Designing a small binder for mosquito glutaredoxin

The binder covers a glutaredoxin surface where exposed nonpolar side chains lie between a positively charged patch and a largely acidic helix. The target comes from the mosquito family, Culicidae, and the sequence may be a single domain of the protein. Every structure and binding outcome here is computed, not measured.

Target: MPVASSSPSGDGGAANLEERLKALINRSKVMIFMKGDRNTPRCGFSKQLIAIINDTGVAYDTFDILTDEAVRQGLKTFSNWPTYPQVYVNGELIGGLDIIKELLEGGELKETLNP

Starting binder: QYFDEVMRRIRRRLRRFLGPGDQDEIFEEIFRRIRERLRERYRRRGEDEETEERLERFFERKLREYEEEGLDEEDRMQVVFLLLFELLRLL

Co-folded model of the target and the binder:
């Protein structure tokens, strides 16, 4: 039975969004917010990032921010990071595509994703 | 002297590409860090007008390619970050 999905927040809405963002960020040890999904990236930058992450063999989950405008805009404010994709490990932002490429080139990526 | 002028022009070109946006503080901090690292490398090699022209042509070419793609604000910022980090690798 679906529960009424609206929260009748007295807004609170920023606090409710923050709680939701934290839950999404912690949904997996490695959590990636991207445009599209891991099988069908919708942006060249998200596509590049997923290819890089797949080569590491680490387990991860994704959230397609194109499906949820509140998450898309809210996460940028919450994380103070203005781009997608964004990669989180154990609830902490590692960075976006630029940072991931630097970690790969320095040989630190797999360790960073699986500390 | 040439370095500071070129970096000011590159900064203005990047800001024009980005347009007005909420993340100006992040852009300025990243640009400041990259400018300082480039200054250190450039000081060791000496100022060179030809190198500065190559840097500006590099940025202009790449940015024009991306302007034709119709990128949204988030993707334009991603382009800027990627290009700035590539510059550090070139020097």
């Amino acid at each position: 039975m679906p529960v009424a999905s609206s929260s009748p927040s007295g807004d609170g809405g920023a606090a409710n969004l923050e709680e939701r963002l934290k839950a999404l960020i912690n949904r997996s040890k490695v959590m990636i917010f991207m445009k599209g999904d891991r099988n069908t990236p919708r942006c060249g930058f998200s596509k590049q990032l997923i290819a890089i992450i797949n080569d590491t063999g680490v387990a991860y989950d994704t959230f397609d921010i194109l499906t949820d405008e509140a998450v898309r805009q809210g996460l940028k404010t919450f994380s103070n990071w203005p781009t997608y994709p964004q990669v989180y490990v154990n609830g902490e932002l590692i960075g976006g595509l630029d940072i991931i490429k630097e970690l790969l080139e320095g040989g630190e990526l797999k360790e960073t994703l699986n500390p | 002297q040439y370095f500071d002028e070129v970096m000011r022009r590159i900064r203005r070109r990047l800001r024009r590409f980005l347009g007005p946006g909420d993340q100006d503080e992040i852009f300025e901090e990243i640009f400041r860090r990259i400018r300082e690292r480039l200054r250190e490398r450039y000081r060791r090699r000496g100022e060179d007008e030809e190198t500065e022209e190559r840097l500006e042509r590099f940025f202009e070419r790449k940015l024009r390619e991306y302007e034709e793609e119709g990128l949204d604000e988030e993707d334009r910022m991603q382009v800027v970050f990627l290009l700035l980090f590539e510059l550090l690798r070139l020097l």

This 91-residue minibinder makes most of its contacts through helix 4 and the preceding loop. Each step mutates the working design, the best binder so far, and is compared with it. Mutations come in groups, so none can take the credit or blame alone.

Problem: Is the D75F, V79L, F85K variant a weaker or stronger partner for the target?

Solution: Far weaker, by prediction, with no reliable bound structure. In helix 4, binder D75 forms a salt bridge with target K35 and joins binder V79 against target F45, while binder F85 rests on target D98 and E102. Phenylalanine cannot replace that salt bridge, and leucine may crowd the target's ring. The starting binder remains the working design.

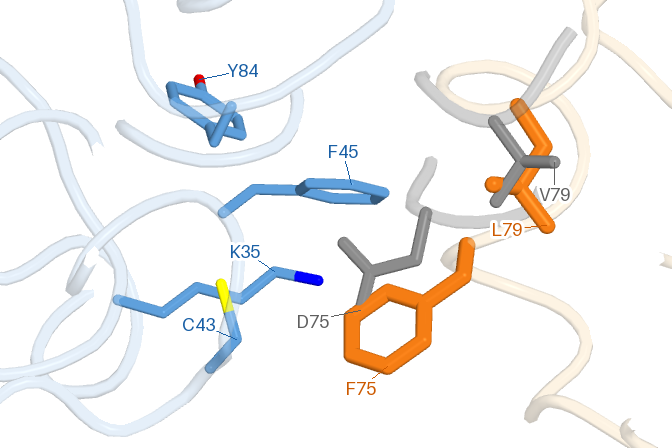
D75F and V79L near target K35 and F45, with old side chains gray, new ones orange and target residues blue. Dashes in these pictures mark polar contacts in a single prediction; the text counts only contacts that most of the models share.

Problem: Can I order I26Y, E74Y and F81R without worrying about losing binding?

Solution: No, predicted binding drops sharply, and the binder's placement becomes uncertain. Binder E74 pairs with target K35, R72 and K76, whose charge tyrosine cannot balance. Arginine brings charge where binder F81 lies against target W81, P82 and T83. Binder I26, in helix 2, meets target N80 and P82. The group is dropped.

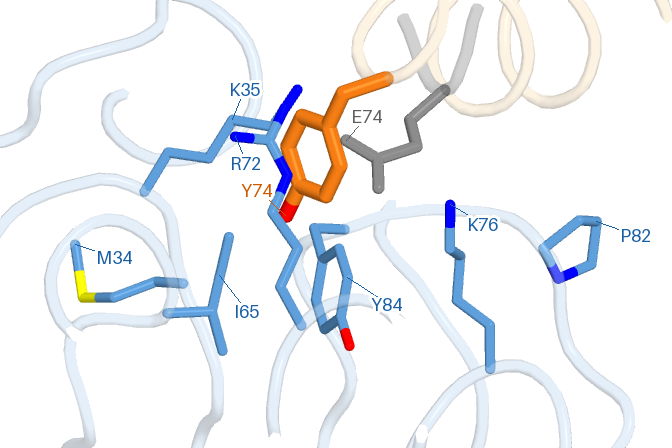
E74Y, overlaid on the earlier pose, near target K35, R72 and K76.

Problem: Would ordering D72E, E74Q and R89H give me a better binder than I have now?

Solution: No, the forecast is a far worse binder with no dependable pose. Binder loop residue D72 bridges target K35 and R72, and binder R89 pairs with target E105. The substitutions look mild, but they lengthen one acid, neutralize another and largely remove the arginine's charge, plausibly weakening both ends of the interface. None is kept.

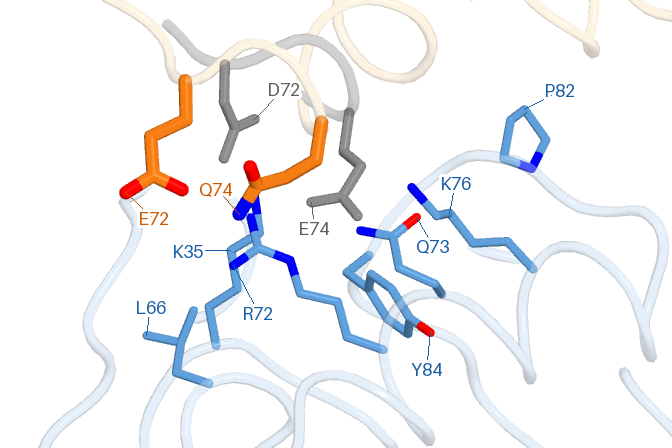
E74Q and D72E, overlaid on the earlier pose, near target K35, R72 and K76.

Problem: Any binding penalty from Y66F, E74Y and Q78N?

Solution: Yes, a large predicted penalty, and no trustworthy complex. Binder Y66, in helix 3, has no steady contact to lose. However, binder position 74 again loses its charge, and asparagine may fall short where binder Q78 touches target F45 and T83 and hydrogen-bonds to target D98. The working design stands.

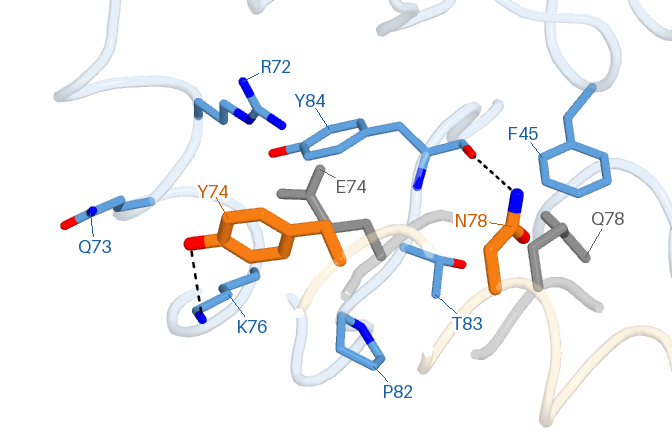
E74Y and Q78N near target F45, R72, K76 and T83.

Problem: Does the Q23I, D75R, F81L variant bind more weakly or more strongly?

Solution: Much more weakly, the prediction suggests, and its position is unresolved. Arginine at binder position 75 would repel target K35, and leucine offers less surface than binder F81 to the target's W81 to T83 loop. Binder Q23, which meets target P82, also loses its polar tip. These are discarded.

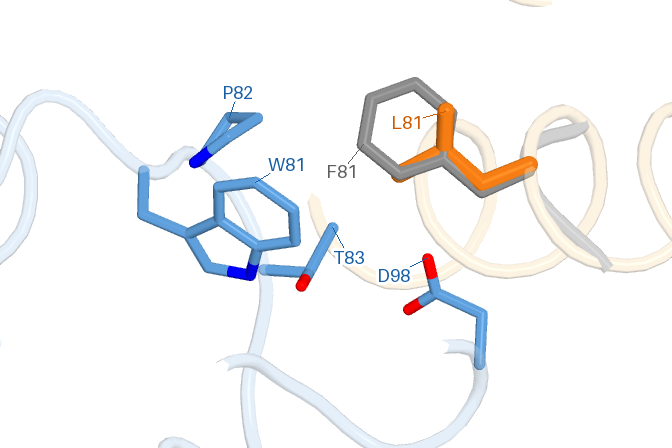
F81L, overlaid on the earlier pose, near target W81, P82, T83 and D98.

Problem: Can I order Q23V, D72E and F85K and keep my binding?

Solution: No, expect a steep drop. Binder K85 forms a salt bridge with target E102 but leaves target D98. Binder E72 keeps target R72 but loses K35, and binder V23 and I26 both lose target P82. The new charge pair apparently cannot cover these losses, so nothing carries forward.

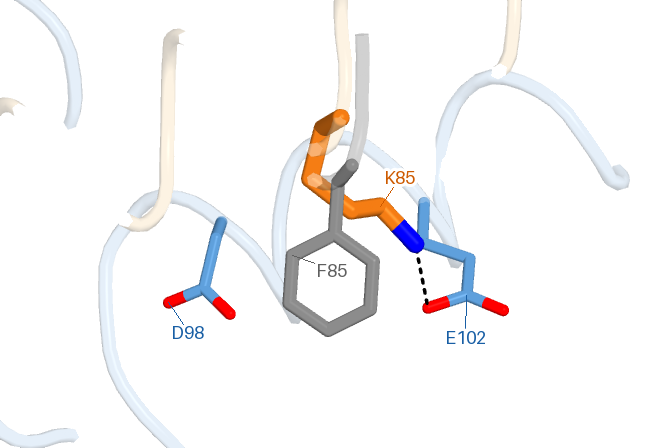
F85K beside target D98 and E102.

Problem: Would Y66M, E74Q and Q78K give me a better binder?

Solution: No, a much worse one is predicted, without a credible docking position. Binder Y66 has no steady contact, so the other changes are likelier causes. Removing binder E74's charge and adding lysine near target F45 makes the binder more positive beside an already positive patch. The variant is rejected.

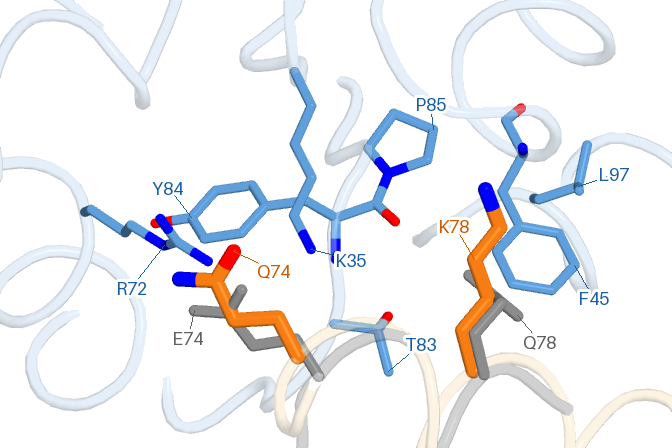
E74Q and Q78K, overlaid on the earlier pose, near target K35, F45 and R72.

Problem: Any binding penalty from I26L, D75R and F85Q?

Solution: Yes, the computed penalty is heavy, and the bound arrangement is unclear. Binder I26, beside target P82, changes only in shape. The charge reversal facing target K35 is more suspect, though glutamine also removes the binder ring covering target D98 and E102. The working design is unchanged.

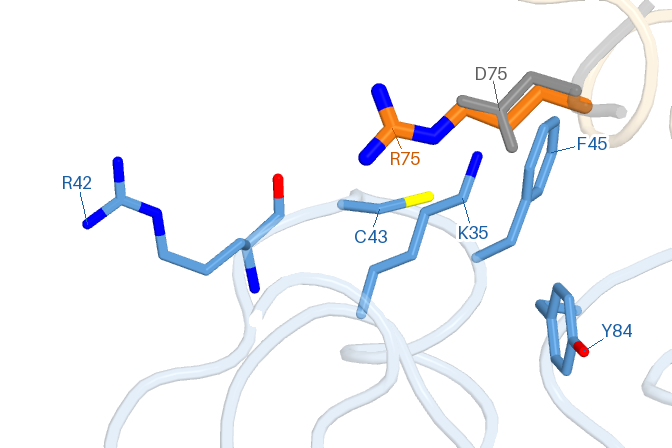
D75R, overlaid on the earlier pose, near target K35, R42 and F45.

Problem: Is the I26D, Q78A, L82V variant a weaker or stronger partner?

Solution: Far weaker, it appears from the model, which cannot place it reliably. Binder Q78 and L82 both touch target F45, with the leucine also reaching target L97 and D98. Shortening both probably hollows out the interface, while aspartate puts charge beside nonpolar target P82. The group is set aside.

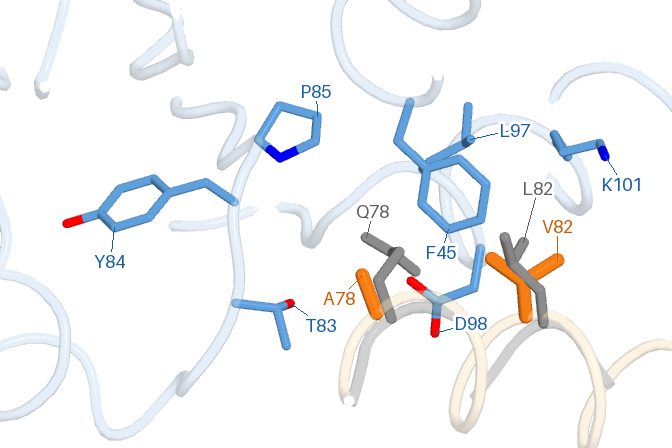
Q78A and L82V near target F45, T83, L97 and D98.

Problem: Can I order G70V, L71Q and F85A without losing binding?

Solution: Yes, binding is predicted to improve. In the binder's loop, V70 makes no steady contact and Q71 grazes target R42 and C43. Binder A85 gives up the ring's contacts with target D98 and E102, binder I26 leaves target N80, and binder E69 gains target F45. The contacts do not clearly explain the gain, though the loop may sit better. This becomes the working design.

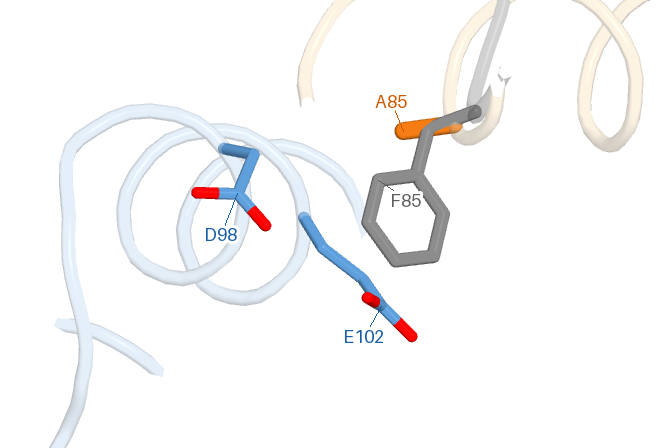
F85A beside target D98 and E102.

Problem: Would ordering Q23E, F81M and L82V give me a better binder?

Solution: No, a worse one, by prediction. Binder M81 loses target P82 and T83, and binder V82 no longer reaches target F45, suggesting that the original bulk fills useful space. Binder position 23 still only skims target P82, and binder Q78 shifts its hydrogen bond from target D98 to T83. None is retained.

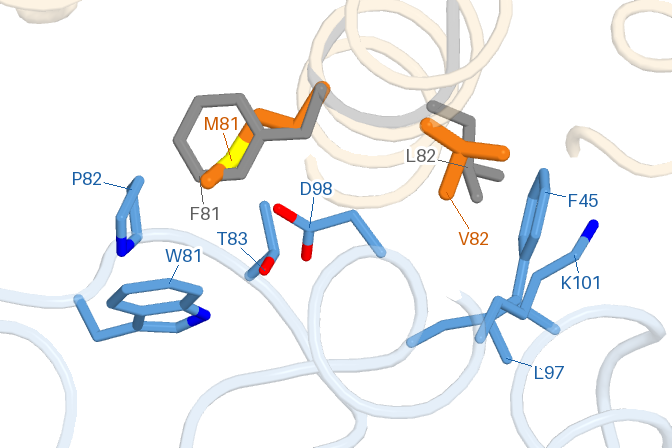
F81M and L82V near target F45, P82, T83 and L97.

Problem: Any binding penalty from Y66W, D72P and E74Q?

Solution: Yes, a severe one is expected, with no convincing pose. Binder D72 and E74 both lose the charge that pairs them with target K35 and R72, and proline constrains the loop. Tryptophan adds bulk where binder Y66 now brushes target F45 and K101. The working design stays.

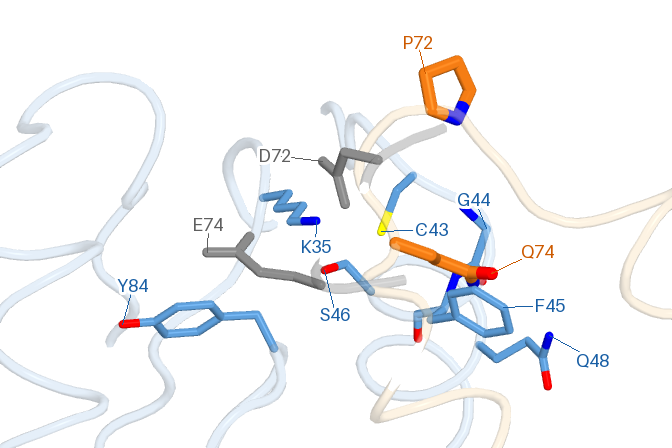
E74Q and D72P, overlaid on the earlier pose, near target K35, F45 and Y84.

Problem: Is the Y66K, M77S, E86W variant a weaker or stronger partner?

Solution: Much weaker, the model indicates. Binder K66 sits near the like charge of target K101, while binder W86 loses the glutamate's faint contact with that lysine. Binder M77 rests on target T83, but serine scarcely reaches it, and binder I26 and F81 lose target P82 and W81, respectively. Repulsion and looser packing probably combine, and the group is dropped.

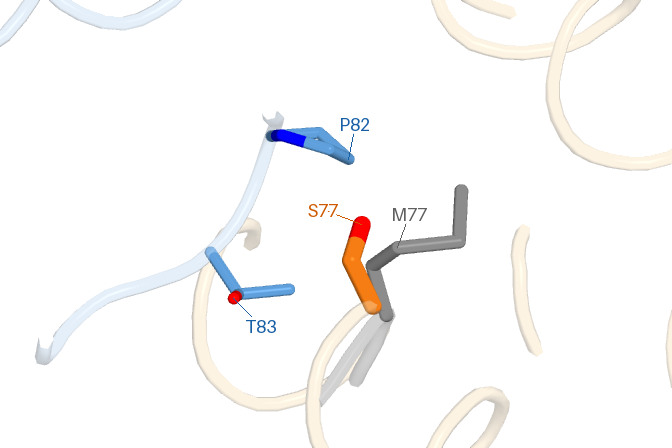
M77S beside target P82 and T83.

Problem: Can I safely order M77L, E86D and R89I?

Solution: Yes, predicted binding improves. Binder L77 covers target P82 as well as T83, and binder D86 forms a salt bridge with target K101. Binder I89 lies against target K101 and E105, giving up the arginine's salt bridge to E105 but ending its likely repulsion of K101.

Binder Y66 also settles against target F45 and hydrogen-bonds to target K101, and binder R37 pairs with target E102. These gains seem to outweigh the losses, binder E74, Q78 and F81 giving up their contact with target Y84, hydrogen bond to D98 and contact with W81, respectively. This is the new working design.

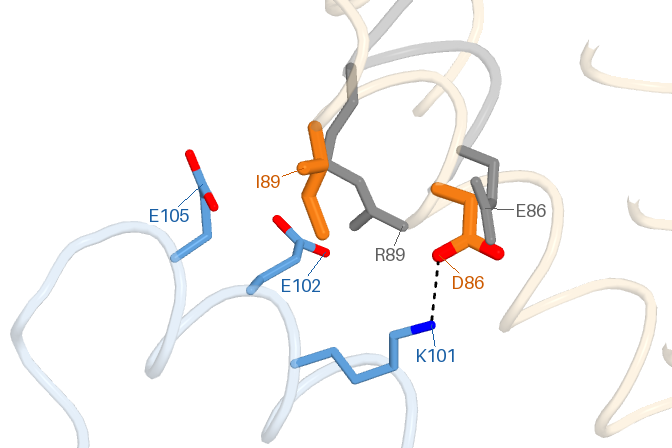
R89I and E86D near target K101, E102 and E105.

Problem: Would I26Y, E29R and L63F give me a better binder?

Solution: No, the prediction is a roughly equivalent binder. Binder Y26 hydrogen-bonds to target N80 and lies against target P82, which isoleucine only grazes. Binder positions 29 and 63 have no steady contact before or after. The added contacts bring no evident gain, so the working design stands.

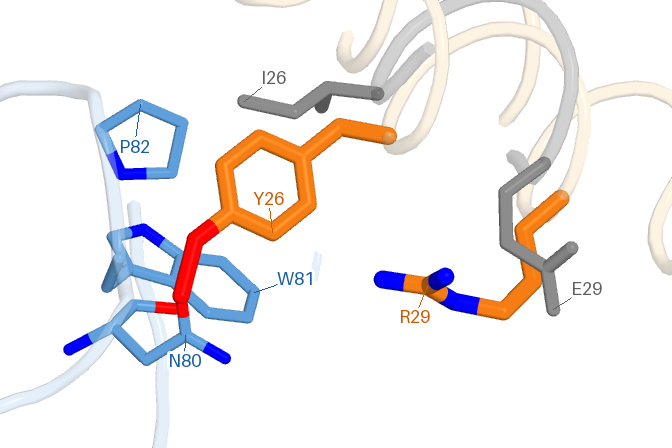
I26Y and E29R with target N80, W81 and P82.

Problem: Any binding penalty from Q78L, A85Q and L88V?

Solution: Yes, a large computed penalty. Binder L78 still meets target F45 and T83. Binder A85 by now nestles against target D98 and E102, but glutamine keeps only E102, and binder V88 loses the leucine's light touch on it. Binder F81 and I89 lose target P82 and K101, respectively, hinting that helix 4 sits less snugly. The variant is discarded.

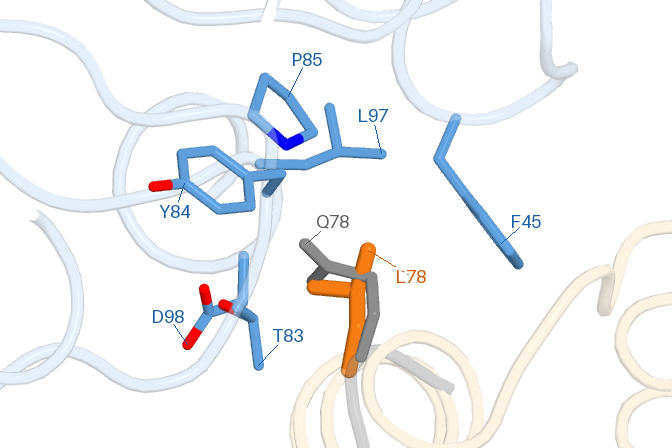
Q78L near target F45, T83 and D98.

Problem: Is the E69D, L77F, A85H variant a weaker or stronger partner?

Solution: Weaker, it appears from the prediction. Binder H85 hydrogen-bonds to target D98 and E102, binder D69 keeps target F45, and the contacts lost when M77L, E86D and R89I came in return. However, binder F77 loses target T83, and binder Y66, Q71 and I89 lose target F45, the R42 backbone and K101, respectively. The larger side chains may shift the helix. None is kept.

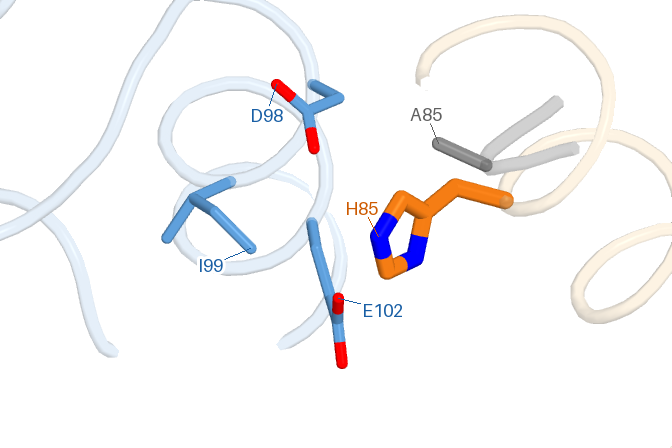
A85H near target D98, I99 and E102.

Problem: Can I order E74P, L77A and A85L without losing binding?

Solution: No, predicted binding falls sharply, and no clear pose emerges. Proline removes binder E74's salt bridges and may distort helix 4. Alanine likely leaves a gap over target P82 and T83, while leucine adds nonpolar bulk beside acidic target D98 and E102. The working design is retained.

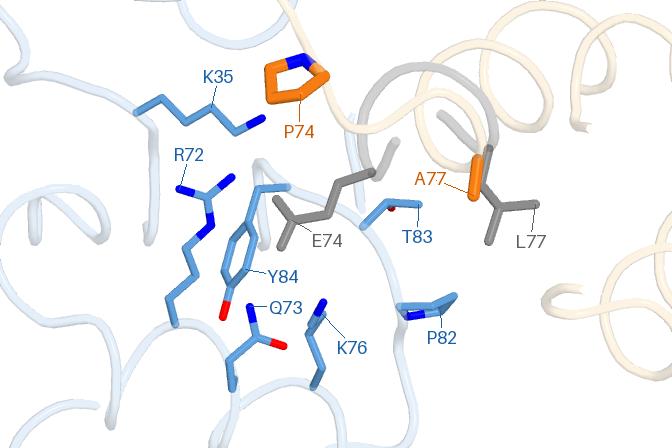
E74P and L77A, overlaid on the earlier pose, near target K35, R72, K76 and P82.

The best design carries G70V, L71Q, M77L, F85A, E86D and R89I. It is predicted to bind far better than the starting binder, with a confidently modelled interface.

Final binder: QYFDEVMRRIRRRLRRFLGPGDQDEIFEEIFRRIRERLRERYRRRGEDEETEERLERFFERKLREYEEEVQDEEDRLQVVFLLLADLLILL

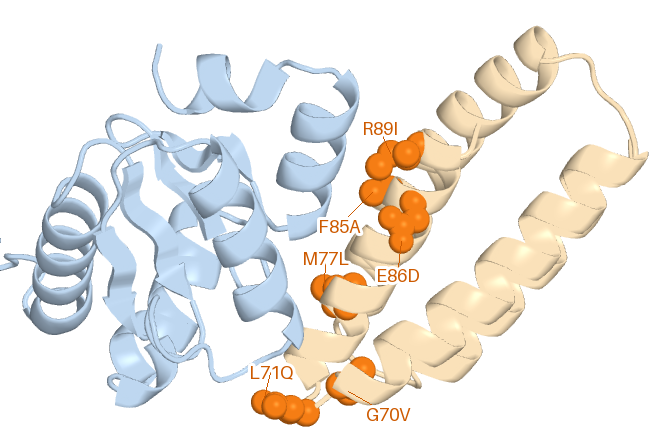
The final complex, with the target pale blue, the binder pale orange and side chains that differ from the start as orange spheres.

The predictions favor acids at binder positions 72, 74 and 75, facing target K35, R72 and K76. Every group that alters one of them fares far worse, even when aspartate only becomes glutamate. In the center, they favor binder L77 and F81 over target P82 and T83, with binder Q78, V79 and L82 around target F45, flanked by binder Y66 and E69.

Farther along helix 4, they favor a small alanine at binder position 85 beside target D98 and E102, and an acid at 86 and nonpolar isoleucine at 89 beside target K101. The predictions argue against positive charge near the target's lysines, shortening the central side chains, and counting on an added hydrogen bond to improve predicted binding. Each preference is inferred from mutations made in groups.